# Side-chain recognition in a minibinder for heme oxygenase

The target was heme oxygenase from Rhodospirillales: MERIPALVRLFAKDYRRDELITLFGCLLAIHEPLEAALAGTPEAMAIGYRSRTPLLVNGLATLGGQRGSSPPVLVPTYSSSASRIGGLYVLEGSILGGQVIRRQLEAHFGNAIRDALDFYSPYGEDVGGQWIRFRTALAQITADEAAGREAELAAIATFSAIGLQLACLDTMDTTYRHSGSGS

The starting design was a 67-residue minibinder: MEDNKPVIRIAKRIIRYNMSGSSEEADEVLEELDKLLEELDESEDEEDLEIIEKELQKLIFYLFAIL

Structure prediction before any mutation:
Amino acid sequence: MERIPALVRLFAKDYRRDELITLFGCLLAIHEPLEAALAGTPEAMAIGYRSRTPLLVNGLATLGGQRGSSPPVLVPTYSSSASRIGGLYVLEGSILGGQVIRRQLEAHFGNAIRDALDFYSPYGEDVGGQWIRFRTALAQITADEAAGREAELAAIATFSAIGLQLACLDTMDTTYRHSGSGS
Amino acid sequence: MEDNKPVIRIAKRIIRYNMSGSSEEADEVLEELDKLLEELDESEDEEDLEIIEKELQKLIFYLFAIL
Repeated sequence: MERIPALVRLFAKDYRRDELITLFGCLLAIHEPLEAALAGTPEAMAIGYRSRTPLLVNGLATLGGQRGSSPPVLVPTYSSSASRIGGLYVLEGSILGGQVIRRQLEAHFGNAIRDALDFYSPYGEDVGGQWIRFRTALAQITADEAAGREAELAAIATFSAIGLQLACLDTMDTTYRHSGSGS
Repeated sequence: MEDNKPVIRIAKRIIRYNMSGSSEEADEVLEELDKLLEELDESEDEEDLEIIEKELQKLIFYLFAIL
């Protein structure tokens, strides 16, 4: 099974606050460098891209955690419109499931955690509108076949970098044995 | 009216690059993405396009859940 256990763990009945802190630190190590490369580009500005970096910083602070526990992500080169929209595909694709994850975490931890979870709703109720704006820009930029291939390669590279960071969390969780009640 | 084809093409490339051929879940998602591509070629009805959009959004969410 090649799933990312950290993502699967989010829905576990015994999910802990320190696991969420670790996840947010990893997500910050992913989003901060990618957004430094992408958020100020014409393509990001054209779709009204909203940075997740400050939401993760606030989330960590609210949870009582700190950044800096994960190695930095290797940022792909984004030198063309096609490569930038390919990188943005991966960052914007993650917004579609955020409300589900937010509801799960609020139900599990209670109302006290709500102020830490803005990362999962960066566009609030306009997530559908944002997805449409992104998809429209993607279709325009990738109308040419060579641009389409370039966007695919950039998305693959971006997704692989994110997946490697999340898989590191999996390795840490999988190798740790919990002693306890045995339920 | 809307063109979801680049979204689907990129998703398929990510799945193939990042997943082994032995994963039944990956194969099912690829098959559903191919079905959506065929439906996009055949559909001009706004209701059908909206259904395709909803199904695609679910598959994109699944894609992040498998990583």

The site was largely helical, with a nonpolar stretch around target Y89, G93, L96, L138 and F159 and charges at R135 and E152. The binder met it mainly through its first and third helices. All structures and binding changes described here were computed from modelled interfaces, not measured.

## N18K/Q57D

Binder N18 lay against target F159, and binder Q57 against target L96. Substituting both was predicted to destabilize the complex, so the starting design remained the running best. D57 still reached L96, but K18 found no lasting partner, and binder E53 lost its hydrogen bond to target W131. Lysine may have suited the aromatic neighborhood poorly.

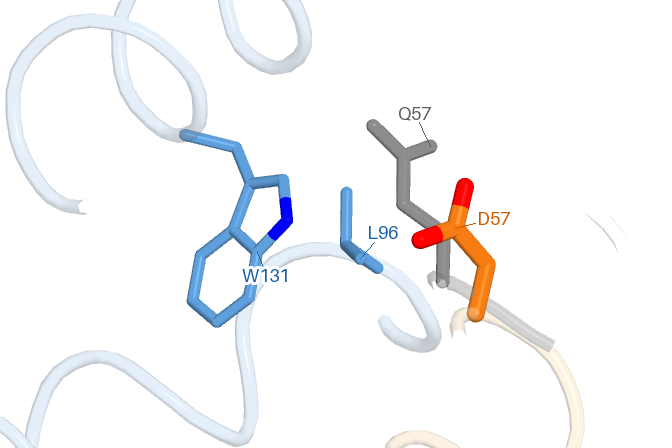
Q57D near target L96 and W131, with the old side chain in gray, the new one in orange and target residues in blue. Throughout, dashed lines are the polar contacts of just the one model drawn; the text goes by what most predictions agree on, which may be fewer bonds.

## Y17W/F64M

Binder Y17 touched target I156, while binder F64 covered target V90, G93, S94 and F159. The predicted result was strong destabilization, with no reliable binding mode. Glycine leaves room for a flat ring against a helix, a fit that flexible methionine may not have reproduced, though the bulkier W17 could also have contributed.

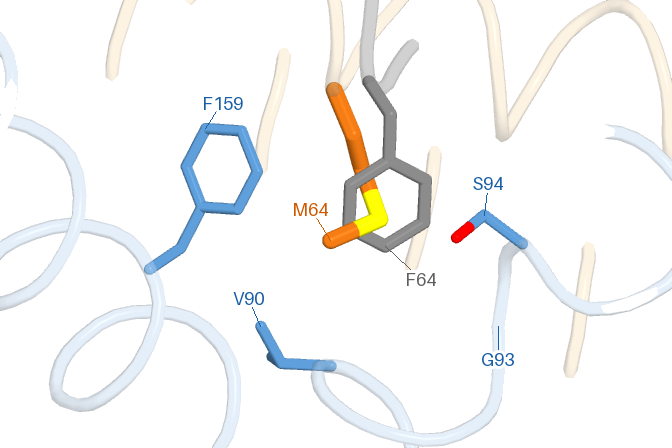
F64M beside target V90, G93, S94 and F159.

## I10Y/F61S/L67W

Binder I10 sat among target Y89, L138 and E152, binder F61 rested on target G97, and binder L67 grazed target F159. This variant was predicted to destabilize the complex severely and could not be placed with confidence. Tyrosine may have crowded the space around position 10, while serine gave up a broad nonpolar face.

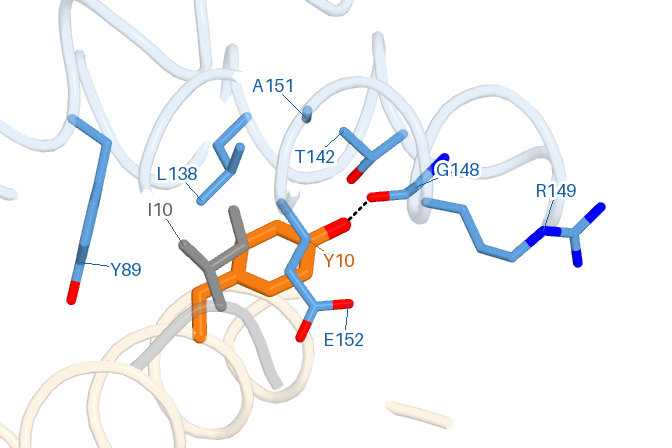
I10Y among target residues including Y89, L138 and E152.

## Q57E/F61H/F64V

Along the binder's third helix, Q57 met target L96, F61 met target G97, and F64 spanned the patch around target G93. Changing all three was predicted to destabilize the complex greatly, leaving its geometry uncertain. Trading two phenylalanines for a more polar ring and a short branched chain probably reduced nonpolar burial.

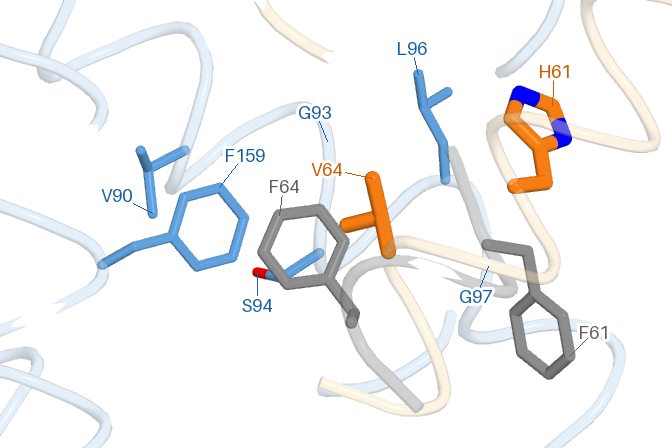
F64V and F61H near target G93, S94, G97 and F159.

## Y17D/L67A

Binder Y17 contacted target I156, and binder L67 only brushed target F159. The model predicted destabilization. D17 stayed against I156 and A67 had no persistent contact, although binder M19 gained one with F159. A carboxylate beside isoleucine plausibly paid for shedding water without gaining a charged partner.

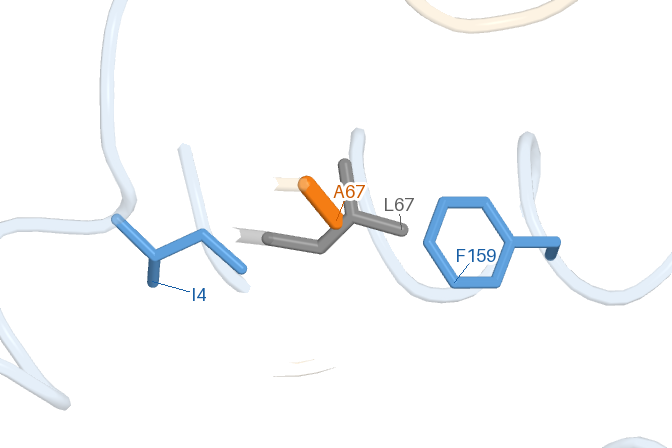
L67A near target I4 and F159.

## N4D/P6K/V7E

Binder N4 adjoined target R135, and binder P6 lay on target L138 and A139. Binder V7 touched target Y89 and W131, with a backbone hydrogen bond to Y89. The substitutions were predicted to be strongly destabilizing, and no dependable arrangement emerged. Charges at positions 6 and 7 probably conflicted with their largely nonpolar surroundings.

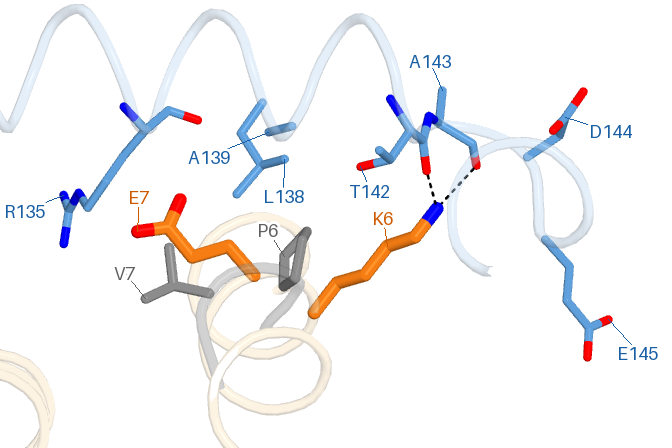
V7E and P6K near target R135, L138 and A139.

## N4H/P6H/E53A

Binder N4 and P6 lay against target R135, L138 and A139, while binder E53 formed a salt bridge with R135 and a hydrogen bond to target W131. A large loss of stability was predicted, without a trustworthy pose. Alanine could make neither polar interaction, and histidine may have fitted poorly where compact proline had been.

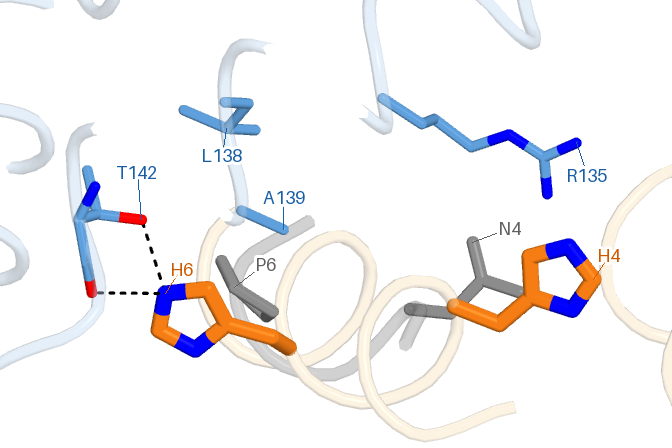
P6H and N4H near target R135, L138, A139 and T142.

## N18K/E31D/Q57H

Binder N18 and Q57 touched target F159 and L96, respectively, and binder E31 had no regular target partner. This combination was predicted to destabilize the complex markedly. H57 kept L96 and hydrogen-bonded to target W131, but binder E53 lost its own bond to W131, and binder F64 lost F159. K18 approached target R3, suggesting charge repulsion as one cost.

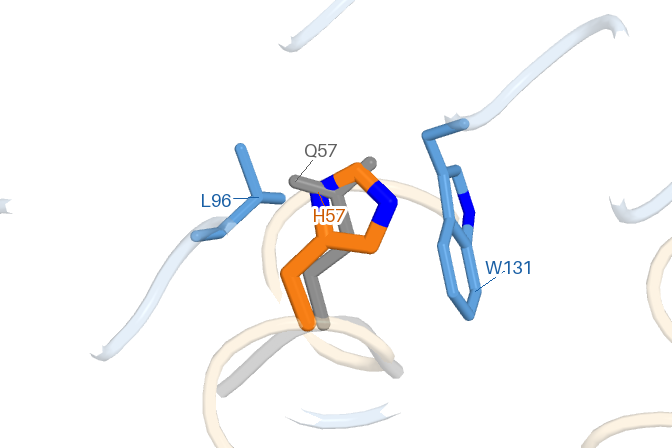
Q57H beside target L96 and W131.

## A11W/I14F/L67F

Binder A11 made a backbone hydrogen bond to target Y89, binder I14 nestled among target Y89, A155 and F159, and binder L67 skimmed F159. The prediction was severe destabilization, with the binder's position unresolved. Large rings at positions 11 and 14 may have overfilled the space near Y89.

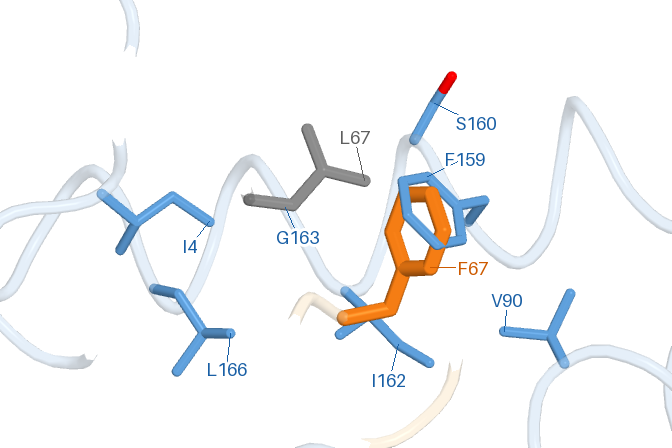
L67F, overlaid on the earlier design's pose, near target F159, I162 and L166.

## N4Y/A65V/L67D

Binder N4 touched target R135, binder A65 touched target L7, and binder L67 lay at the edge of target F159. Together the changes were predicted to destabilize the complex. Y4 retained R135 and D67 met F159, but V65 lost L7, and binder E53 no longer hydrogen-bonded to target W131. Those losses may have outweighed new packing by binder I60 and F61.

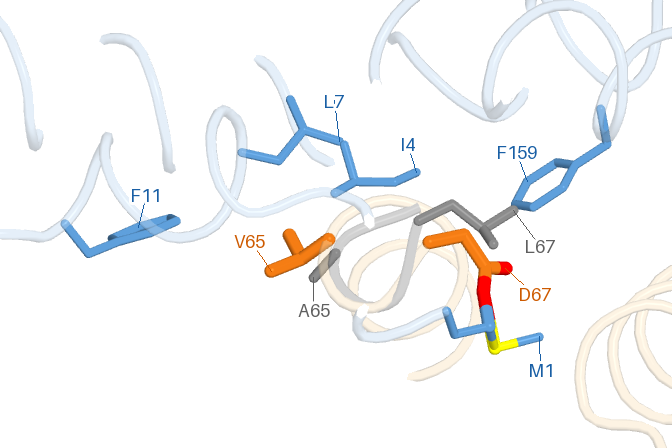
L67D and A65V near target I4, L7 and F159.

## E2N/R13G

Binder E2 had no consistent target contact. Binder R13 touched target I156 and formed a salt bridge with target E152, but also lay near target R149. The pair was predicted to stabilize the complex and became the running best. Binder N2 remained unengaged and G13 made only glancing contact, while binder I10 gained target A151 and binder I66 gained target L7. Relief of repulsion from R149 may have outweighed the lost salt bridge, though neither substitution was tested alone.

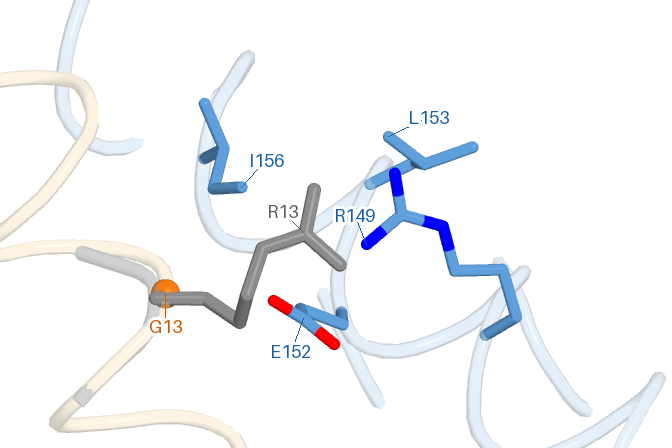
R13G near target R149, E152, L153 and I156.

## I14E/M19L

In the new running best, binder I14 contacted target Y89, A155, I156 and F159, and binder M19 also touched F159. Substitution was predicted to destabilize the complex sharply, yielding no credible placement. Burying glutamate in this hydrophobic cluster was the likeliest cause.

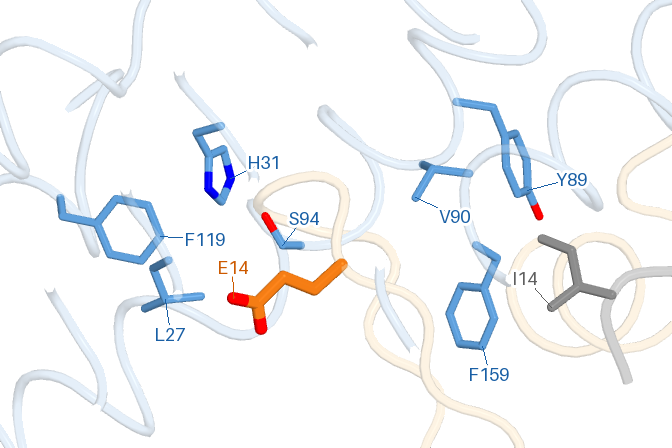
I14E, overlaid on the earlier design's pose, near target Y89, V90 and F159.

## N4Y/L67D

Binder N4 now hydrogen-bonded to target R135, and binder L67 rested against target I162. Predicted stability was essentially unchanged, and the running best was retained. Y4 kept the R135 contact without the hydrogen bond, while D67 gained a salt bridge with target R3 and a backbone hydrogen bond to target H31. Gains and losses apparently balanced. This cast suspicion on A65V in the earlier N4Y/A65V/L67D variant, although the backgrounds differed.

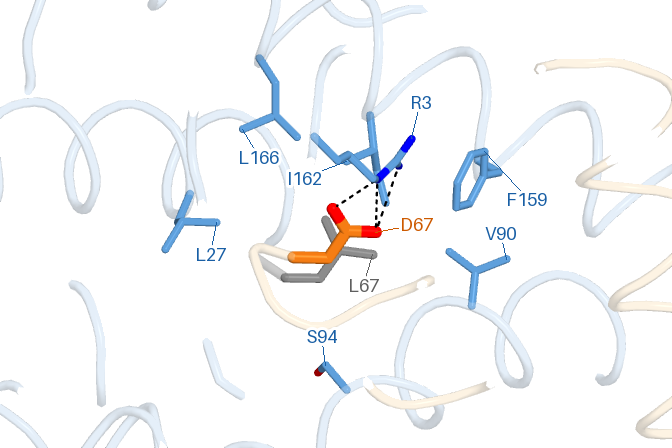
L67D near target R3, F159, I162 and L166.

## D3T/Y17F/Q57D

Binder D3 touched target R135 and A139 and hydrogen-bonded to target T136. Binder Y17 and Q57 met target I156 and L96, respectively. These substitutions were predicted to stabilize the complex, and all were carried forward. The new residues kept those partners except T136, and binder I60 gained target W131. Phenylalanine may have suited nonpolar I156, but the contacts did not clearly explain the gain. Q57D had also appeared in a destabilizing variant, so its own contribution remained uncertain.

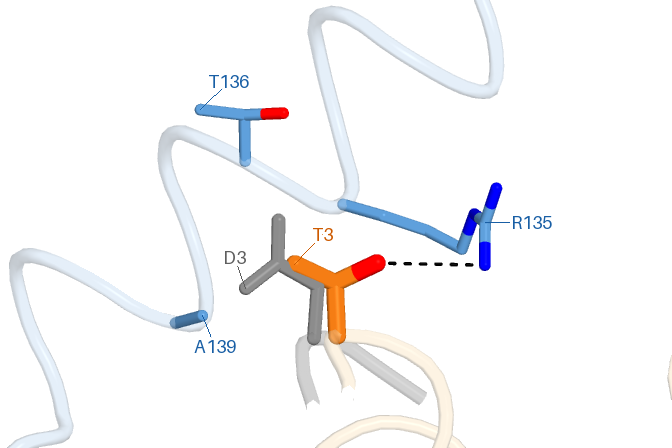
D3T beside target R135, T136 and A139.

## L49K/F64L/I66L

Binder L49 had no steady partner, binder F64 spanned target Y89, V90, G93, S94 and F159, and binder I66 touched target A6 and L166. The variant was predicted to be far less stable in complex. K49 stayed unengaged, L64 kept only G93 and F159, and L66 shifted to target L7. Binder R9 gained salt bridges, but binder E53 lost its bridge to target R135. Leucine probably covered too little of the aromatic ring's patch.

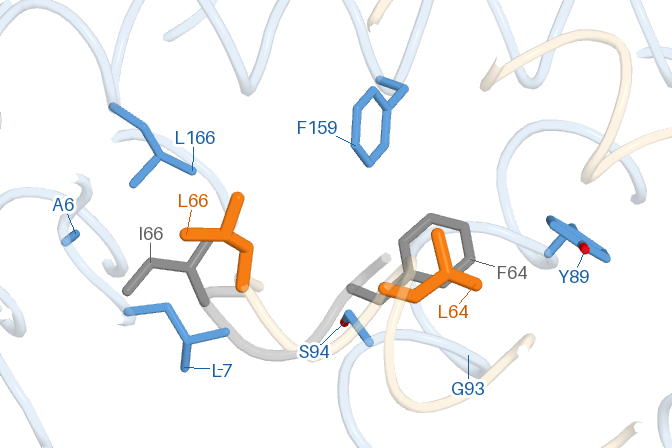
F64L and I66L near target L7, G93, F159 and L166.

## L63M/F64W/I66K

Binder L63 lay against target F159, beside the patch occupied by binder F64, while binder I66 met target A6 and L166. The changes were predicted neither to stabilize nor to destabilize the complex appreciably, and were not kept. M63 retained F159, W64 reached target V90, S94, F159 and I162, and K66 made only marginal contacts. Another aromatic ring thus seemed tolerable at position 64.

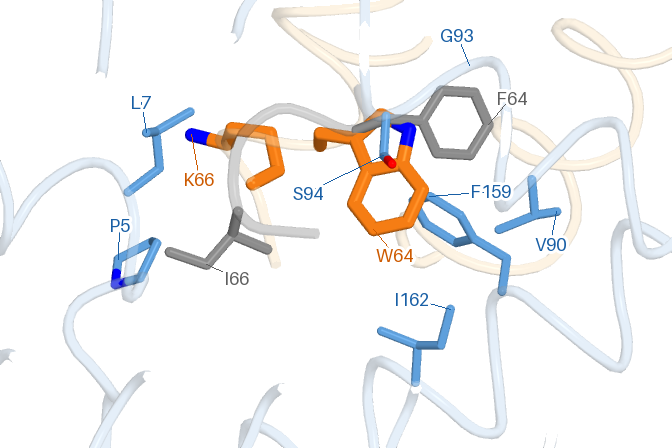
F64W and I66K near target P5, V90, S94, F159 and I162.

## What the target favored

The best design overall combined E2N/D3T/R13G/Y17F/Q57D. It had a confidently modelled interface and was predicted to form a much more stable complex than the starting design.

Its sequence was: MNTNKPVIRIAKGIIRFNMSGSSEEADEVLEELDKLLEELDESEDEEDLEIIEKELDKLIFYLFAIL

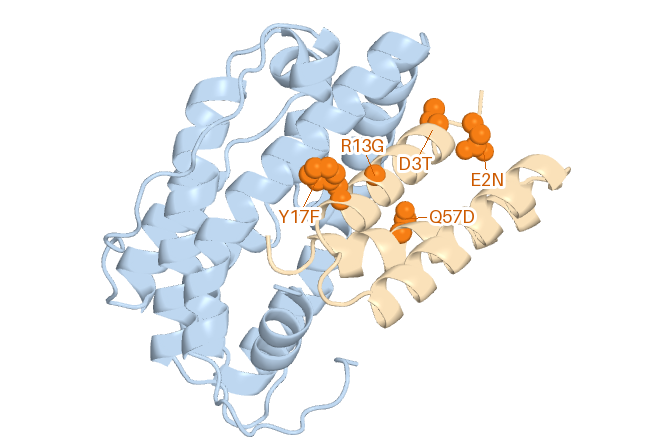
The final complex, with the target in pale blue, the binder in pale orange and the substituted side chains as orange spheres.

Because substitutions always came in groups, preferences at single positions remained inferences. On the binder's first helix, the predictions favored compact nonpolar residues at P6, V7, I10, A11 and I14, facing the surface around target Y89, L138 and F159, with F17 against target I156. On the third helix, they favored nonpolar I60 and aromatic rings at positions 61 and 64, over target G93 and G97. Acidic E53 complemented target R135, while binder positions 4 and 67 could accommodate different chemistry.

The predictions argued against charges or bulky rings in the first helix's close-packed face, and against nonaromatic residues at binder position 64. They also favored avoiding positive side chains at binder positions 13 and 18, near target R149 and R3, even where that meant giving up a salt bridge.